Substitutions in a nanobody against a VapC family toxin

The target is a type II toxin-antitoxin system VapC family toxin from Ignavibacteria: MKNKGILIDSDVIIWFLRGKPEVVEKLSILFDSSHLFVSVITITGIFARAKKSEIKIIDDLFTSLGIVEINTKIVKLAGSFINEYRKSSMVEIADDLIAASVKINNLMFFTFNKKHYPMCGNEELL

The starting nanobody, numbered sequentially along the chain: QVQLVETGGGLVQPGGSLRLSCTASGFDFSDSVMTWYRQAPGKQRELVAVIRPIGGDPNYTDSVRGRFTISRDNTKNMVYLQMNSLKPEDTAVYYCNVFPSSSWGQGTQVTVSS

The predicted pose of the binder on its target:
Amino acid sequence: MKNKGILIDSDVIIWFLRGKPEVVEKLSILFDSSHLFVSVITITGIFARAKKSEIKIIDDLFTSLGIVEINTKIVKLAGSFINEYRKSSMVEIADDLIAASVKINNLMFFTFNKKHYPMCGNEELL
Amino acid sequence: QVQLVETGGGLVQPGGSLRLSCTASGFDFSDSVMTWYRQAPGKQRELVAVIRPIGGDPNYTDSVRGRFTISRDNTKNMVYLQMNSLKPEDTAVYYCNVFPSSSWGQGTQVTVSS
Repeated sequence: MKNKGILIDSDVIIWFLRGKPEVVEKLSILFDSSHLFVSVITITGIFARAKKSEIKIIDDLFTSLGIVEINTKIVKLAGSFINEYRKSSMVEIADDLIAASVKINNLMFFTFNKKHYPMCGNEELL
Repeated sequence: QVQLVETGGGLVQPGGSLRLSCTASGFDFSDSVMTWYRQAPGKQRELVAVIRPIGGDPNYTDSVRGRFTISRDNTKNMVYLQMNSLKPEDTAVYYCNVFPSSSWGQGTQVTVSS
């Protein structure tokens, strides 16, 4: 597990912001043992839903995480996922971009919404 | 360096109450997520309560919800755990911590026994 970084999905961050004990505990363990990352797609989604009272804790959390940017390799791979999964109502375009980010950057992926990521296998999912 | 000192543990009868205190230093307390954990004999340490710095409600595991209350005093750099309606299964060493630190204090023993 220490060999790869871990990309943290938005649902995990939301539960952390709500102080869910199981998530706070899991993230504490992961911070001690791994390099943690967040996608710019996830950052956008979190700030779109943030309460004013949460801005400081969100900024502090993101300062502690590596940031995964979106580049041409990622968007091309996401495009292929969009084409492959166009009939699935469970897979949004943001999911495709996040999954592509996981694969291009060779990361593990921590999400509670695994059904949104059929393109990710057991070697990627926590 | 993070320093955490827990006090207030003791021996109480079932149904009793205790208030634990935690003095914290070595970090920006007022902007930190503070936690209480407990570790029963032969079990792994488990998080039981979380309090966020601003605007967030405290949160708890189901086993203590409604009985325990976490609070903080940012002027004293202290976090508290009020434990009511104590049960024998609450017997543990209690630790405070700050997310995401892996540095621990010595904890404070709580024993609930008739």

All structures and binding changes here come from a computational model, not from measurement.

Binder Asn59, in CDR2, hydrogen-bonds to the backbone of target Arg18 and lies against Gly19 and Pro21. What happens with proline in place of Asn59?

Prediction: The candidate is a much poorer predicted binder than the starting design, with no reliable pose. Proline lacks the side-chain amide that bonded to the target and may also distort the nanobody's backbone.

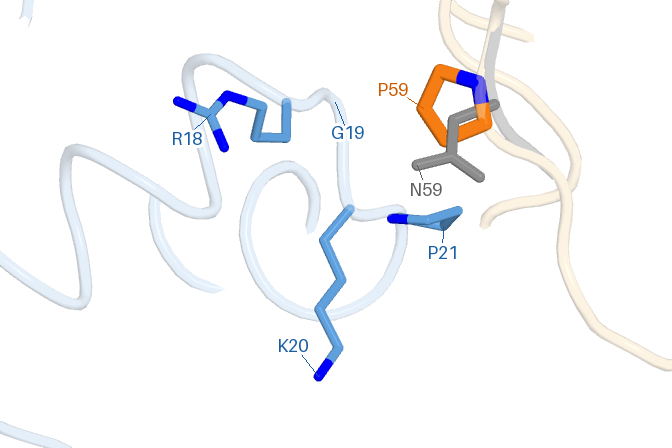
Proline in place of Asn59, overlaid on the earlier pose near target Arg18, Gly19 and Pro21, with the old side chain gray, the new one orange and target residues blue. In every panel, a dashed line is a polar contact in that particular model; the text goes by what most predictions agree on, which may be fewer bonds.

How does tyrosine in place of Asn59 fare at the same contacts?

Prediction: This too is a far poorer predicted binder, and its placement is uncertain. Tyrosine can hydrogen-bond, but its hydroxyl sits beyond a bulky ring, probably too far out to reach the same target backbone.

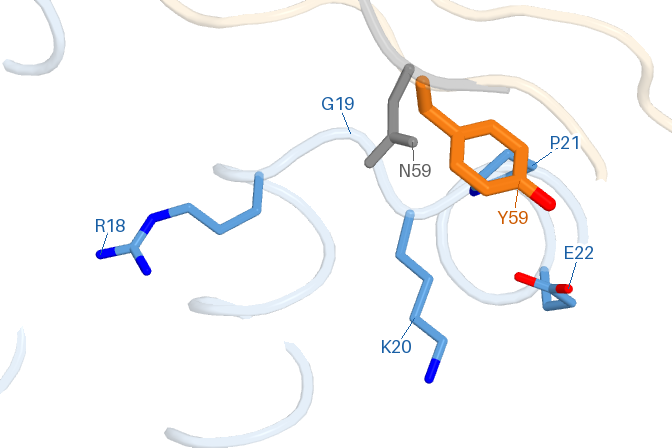
Tyrosine in place of Asn59, overlaid on the earlier pose near target Arg18, Gly19 and Pro21.

In CDR1, binder Asp31 touches target Lys56 and forms a salt bridge with it. What does serine in place of Asp31 do?

Prediction: It gives a better predicted binder and becomes the best design so far. Serine still touches Lys56, without the salt bridge. Exposed charge pairs often contribute little, and removing the negative charge may ease repulsion from nearby target Asp60.

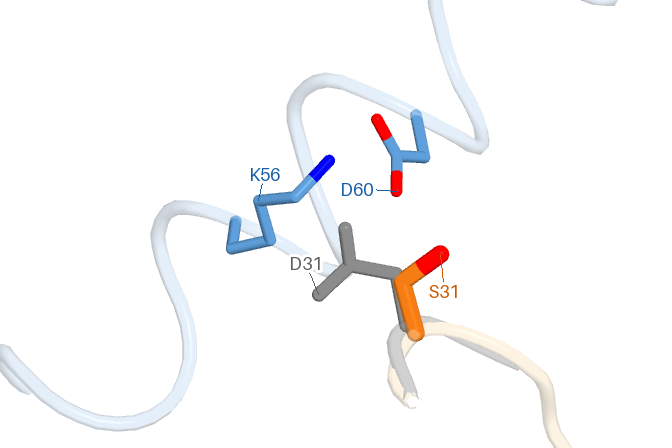
Serine in place of Asp31, with target Lys56 and Asp60.

With Ser31 kept, consider binder Val50 in CDR2, which rests on target Pro21 and Val24. What follows from isoleucine in place of Val50?

Prediction: The result is a much poorer predicted binder than the best design so far, with no dependable pose. Isoleucine is only one carbon larger, suggesting a closely fitted site.

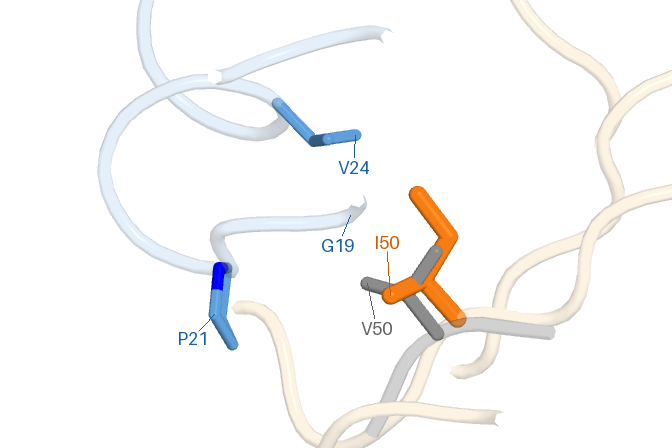
Isoleucine in place of Val50, with target Gly19, Pro21 and Val24.

And glutamine in place of Val50, facing the same target residues?

Prediction: Again the candidate is a far poorer predicted binder, and the model cannot place it with confidence. Glutamine is longer and polar, so it probably suits neither the space nor the nonpolar surface.

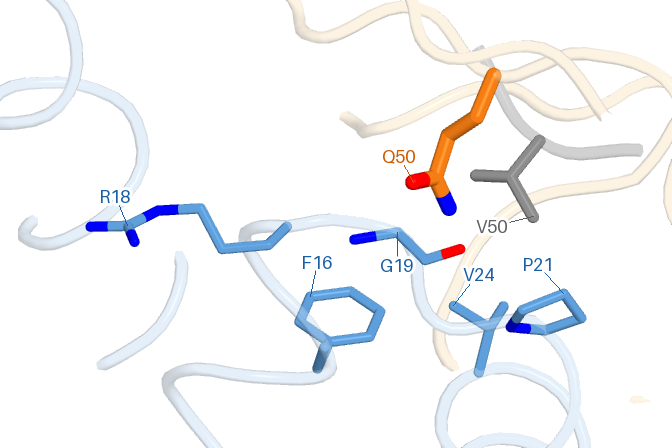
Glutamine in place of Val50, with target Phe16, Pro21 and Val24.

Binder Asn59 still bonds to the backbone of target Arg18. What comes of threonine in place of Asn59?

Prediction: A much poorer predicted binder results, with no trustworthy pose. Threonine is small and polar, but its shorter, branched side chain probably cannot reproduce the amide's reach and geometry.

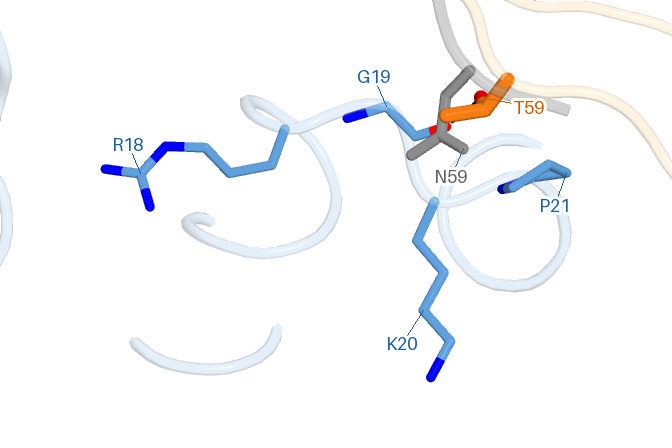
Threonine in place of Asn59, with target Arg18, Gly19 and Pro21.

In CDR3, binder Ser102 touches target Asp32 and hydrogen-bonds to it. How does isoleucine in place of Ser102 compare?

Prediction: This candidate is a better predicted binder and is carried forward. Isoleucine gives up the hydrogen bond but lies against both Ser28 and Asp32 on the target helix. Elsewhere, binder Arg52 gains a salt bridge to target Glu54. Covering more of the helix plausibly outweighs an exposed hydrogen bond.

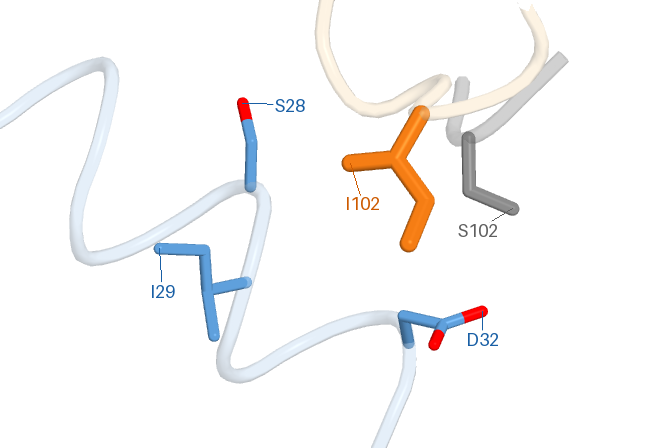
Isoleucine in place of Ser102, with target Ser28, Ile29 and Asp32.

The best design so far carries Ser31 and Ile102. Its CDR3 residue Phe99 nestles among target Phe16, Val24, Leu27, Ser28 and Phe31. What is the effect of tyrosine in place of Phe99?

Prediction: Tyrosine makes a far poorer predicted binder, whose pose remains unresolved. The added hydroxyl would probably be crowded into a mostly nonpolar pocket, shedding water without finding a good partner.

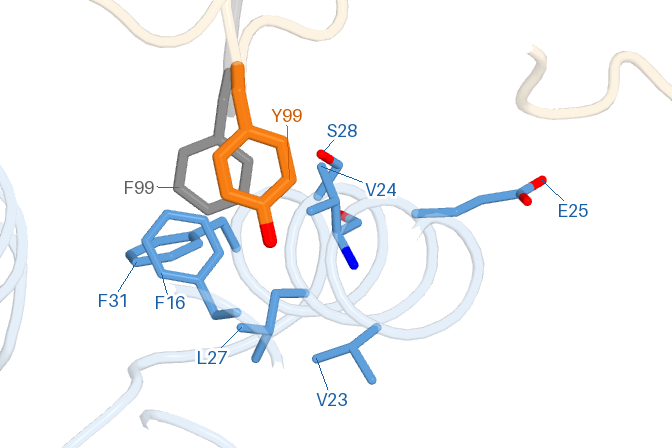
Tyrosine in place of Phe99, overlaid on the earlier pose near target Phe16, Val24, Leu27 and Phe31.

Next door, binder Pro100 leans on target Phe31. What about leucine in place of Pro100?

Prediction: The candidate is a much poorer predicted binder and has no convincing pose. Leucine is also nonpolar, so the loss may lie in proline's rigid ring, which could hold CDR3 in shape.

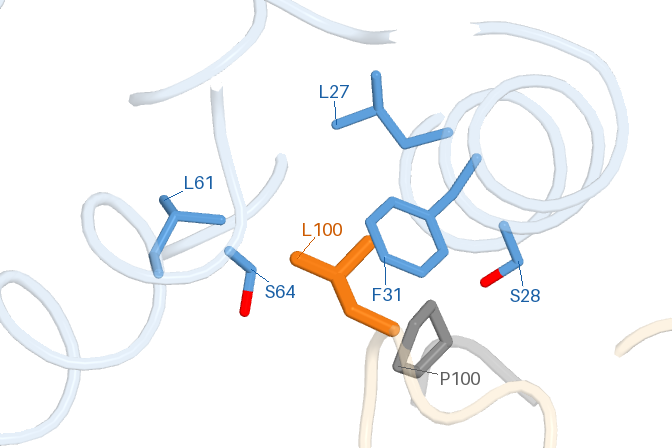
Leucine in place of Pro100, with target Leu27, Ser28 and Phe31.

Back in the pocket around target Phe16 and Phe31, how does tryptophan in place of Phe99 fare?

Prediction: It yields a far poorer predicted binder. Tryptophan touches target Phe16, Val24, Phe31 and Leu61 and hydrogen-bonds to Ser28 and the Val24 backbone, but leaves Leu27. Binder Arg52 loses its salt bridge, and binder Pro53 comes off target Ile57. The larger ring seems to shift the nanobody, at a cost the new bonds do not repay.

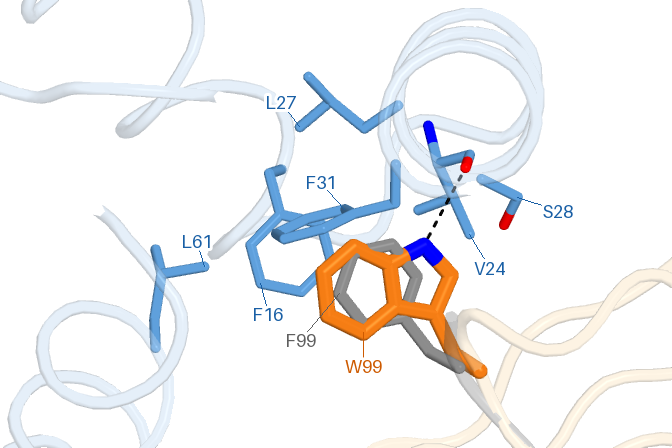
Tryptophan in place of Phe99, with target Phe16, Val24, Ser28, Phe31 and Leu61.

In CDR2, binder Arg52 hydrogen-bonds to the backbone of target Leu17, pairs with Glu54 and touches Ile57. What happens with methionine in place of Arg52?

Prediction: This is a much better predicted binder, and it becomes the best design so far. Methionine settles against target Leu17 and Gly19, while binder Val33 gains contact with target Ile57. A flexible, nonpolar side chain may fit here without the cost of partly burying a charge, more than offsetting the lost polar bonds.

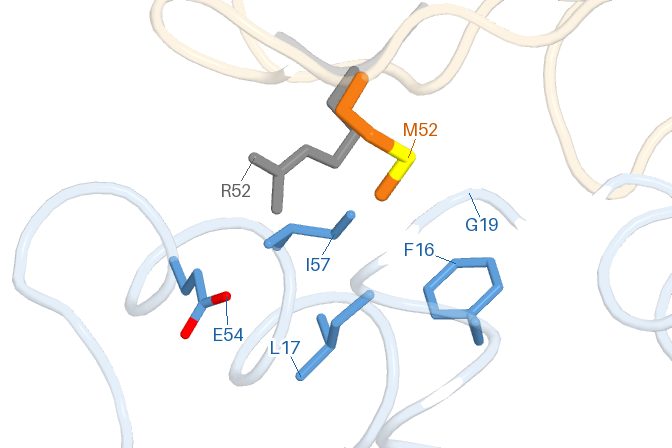
Methionine in place of Arg52, with target Leu17, Gly19, Glu54 and Ile57.

Ser31, Met52 and Ile102 are now all in place. Binder Ile54, in CDR2, only grazes target Ser53. What does asparagine in place of Ile54 do?

Prediction: The candidate is neither a better nor a poorer predicted binder to any clear degree, so Ile54 stays. Asparagine sits against target Ser53, and binder Met52 reaches target Ile57. The position probably lies at the rim, where side-chain chemistry matters little.

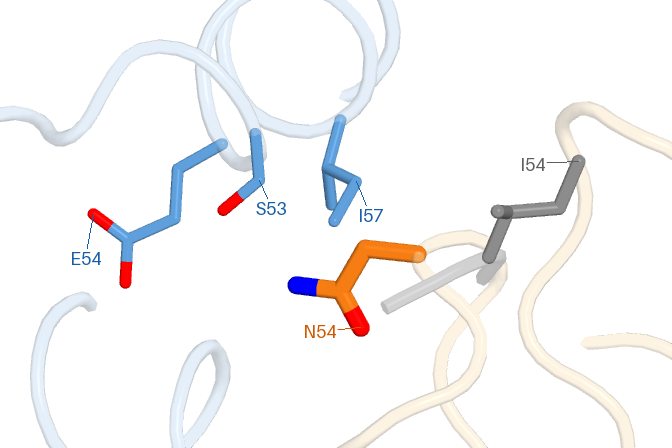
Asparagine in place of Ile54, with target Ser53, Glu54 and Ile57.

Binder Val50 now touches target Gly19 as well as Pro21 and Val24. How does isoleucine in place of Val50 fare in this setting?

Prediction: Once more it makes a far poorer predicted binder. Isoleucine keeps Pro21 and Val24 but loses Gly19. Binder Leu47 comes off target Val24, though binder Asn59 gains a hydrogen bond to the target's Gly19 backbone. The extra carbon probably pries neighboring contacts apart.

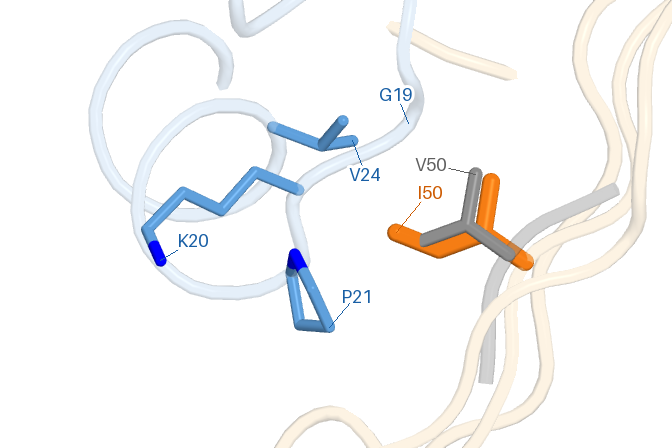
Isoleucine in place of Val50, with target Gly19, Pro21 and Val24.

Binder Pro100 still rests on target Phe31. What follows from phenylalanine in place of Pro100?

Prediction: A much poorer predicted binder emerges. The new ring makes no lasting contact with the target. Binder Tyr37 loses target Glu25, and binder Val50 loses Gly19 and Pro21. As with leucine, proline's compactness and rigidity appear to matter more than added nonpolar surface.

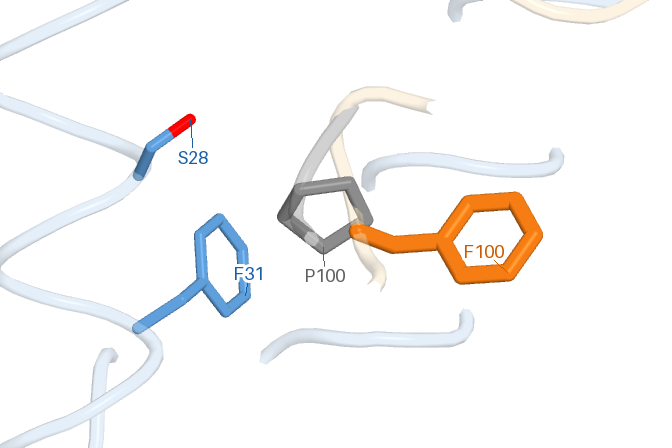
Phenylalanine in place of Pro100, with target Ser28 and Phe31.

Binder Phe99 spans the target pocket from Phe16 to Phe31. What comes of valine in place of Phe99?

Prediction: Valine gives a far poorer predicted binder. It reaches only target Phe16, while binder Val33 loses target Ile57 and binder Val50 loses Gly19 and Pro21. It seems too small to fill the pocket and anchor the rest of the interface.

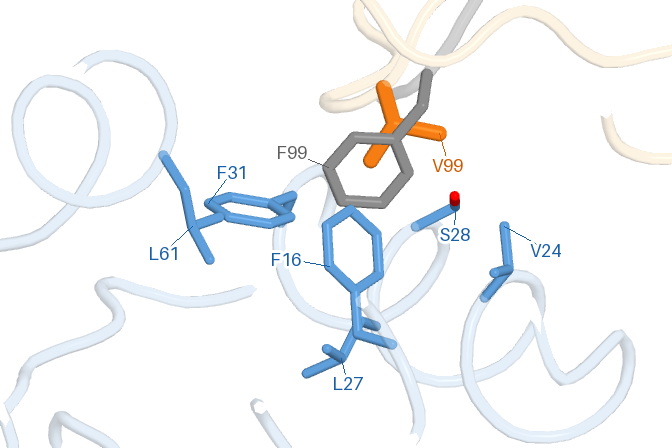
Valine in place of Phe99, with target Phe16, Val24, Leu27 and Phe31.

At the target loop, binder Asn59 holds the Arg18 backbone and touches Gly19 and Pro21. What about tryptophan in place of Asn59?

Prediction: This candidate is a much poorer predicted binder. Tryptophan touches only Pro21, and binder Val33, Leu47 and Val50 all lose contacts. Binder Asp28 pairs with target Lys56 but also approaches the like-charged Asp60, to which binder Ser31 now hydrogen-bonds. The bulky ring probably tilts the nanobody away from the loop.

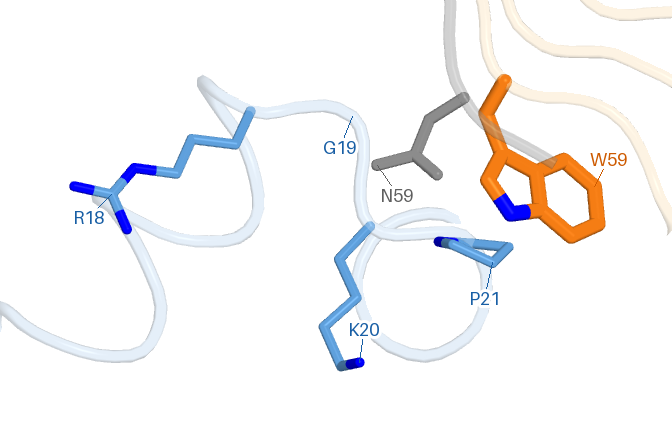
Tryptophan in place of Asn59, with target Arg18, Gly19 and Pro21.

Binder Ile102 lies against target Ser28 and Asp32. How does leucine in place of Ile102 compare?

Prediction: It is about as good a predicted binder, and Ile102 is retained. Leucine keeps those contacts and adds target Ile29. The site seems to favor nonpolar bulk without demanding a particular branching.

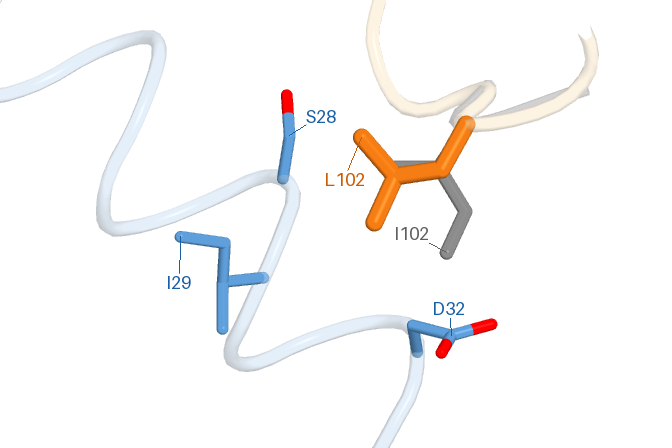
Leucine in place of Ile102, with target Ser28, Ile29 and Asp32.

Binder Ser31 touches target Lys56. What is the effect of leucine in place of Ser31?

Prediction: The substitution makes a poorer predicted binder. Leucine still touches Lys56, so the contacts do not explain the drop. Given the aspartate result, this charged patch may prefer a small, neutral, polar neighbor.

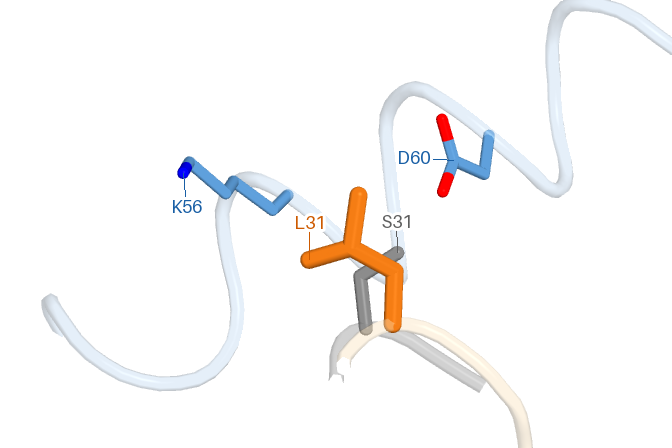
Leucine in place of Ser31, with target Lys56 and Asp60.

Binder Phe99 remains among target Phe16, Val24, Leu27, Ser28 and Phe31. What happens with arginine in place of Phe99?

Prediction: The outcome is a far poorer predicted binder with no settled pose. Arginine would probably bury a positive charge in a pocket with no acidic side chain to balance it.

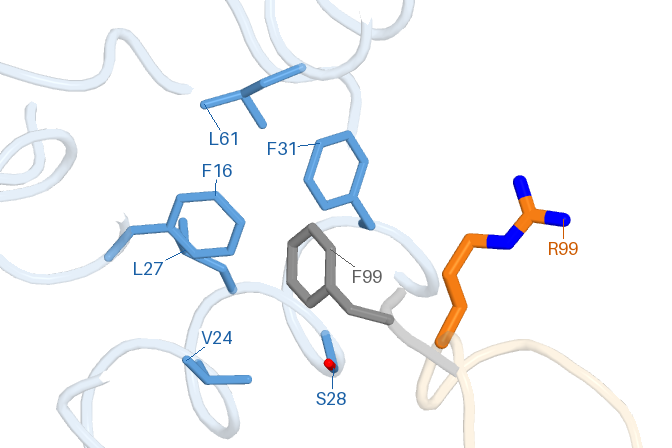
Arginine in place of Phe99, overlaid on the earlier pose near target Phe16, Val24, Leu27 and Phe31.

The best design overall has serine in place of Asp31, methionine in place of Arg52 and isoleucine in place of Ser102. It is a much better predicted binder than the starting design, and its interface is modelled with confidence.

Its sequence: QVQLVETGGGLVQPGGSLRLSCTASGFDFSSSVMTWYRQAPGKQRELVAVIMPIGGDPNYTDSVRGRFTISRDNTKNMVYLQMNSLKPEDTAVYYCNVFPSISWGQGTQVTVSS

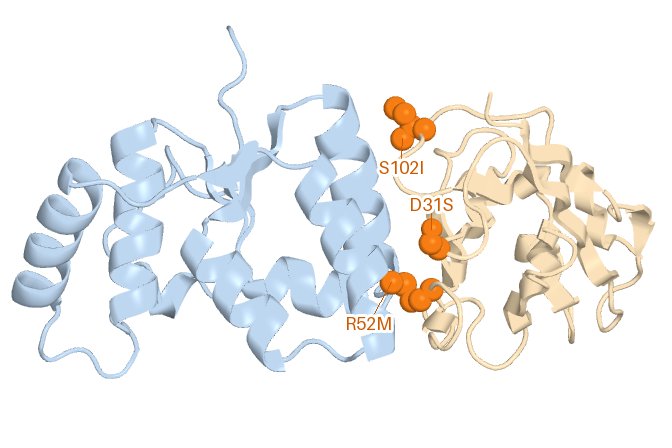
The whole final complex, with the target pale blue, the binder pale orange and the side chains that differ from the start as orange spheres.

The predictions favor a close, largely nonpolar fit to this target. Binder position 99 calls for phenylalanine in the pocket of target Phe16, Val24, Leu27, Ser28 and Phe31, supported by proline at 100. Around target Arg18 to Val24, the preference is for a compact valine at binder position 50 and an asparagine at 59 that bonds to the target backbone. Framework residues Tyr37, Leu47 and Thr61 add contacts across target Pro21, Val24 and Glu25, but were not varied.

Elsewhere, the predictions favor methionine at binder position 52 against target Leu17 and Gly19, isoleucine or leucine at 102 along the target helix, and a small, neutral serine at 31. Position 54 accepts isoleucine or asparagine. They argue against extra bulk at 50, 59 and 100, and against a larger, smaller or more polar side chain at 99. Nor do they favor keeping a salt bridge or hydrogen bond for its own sake, since each retained substitution gives one up.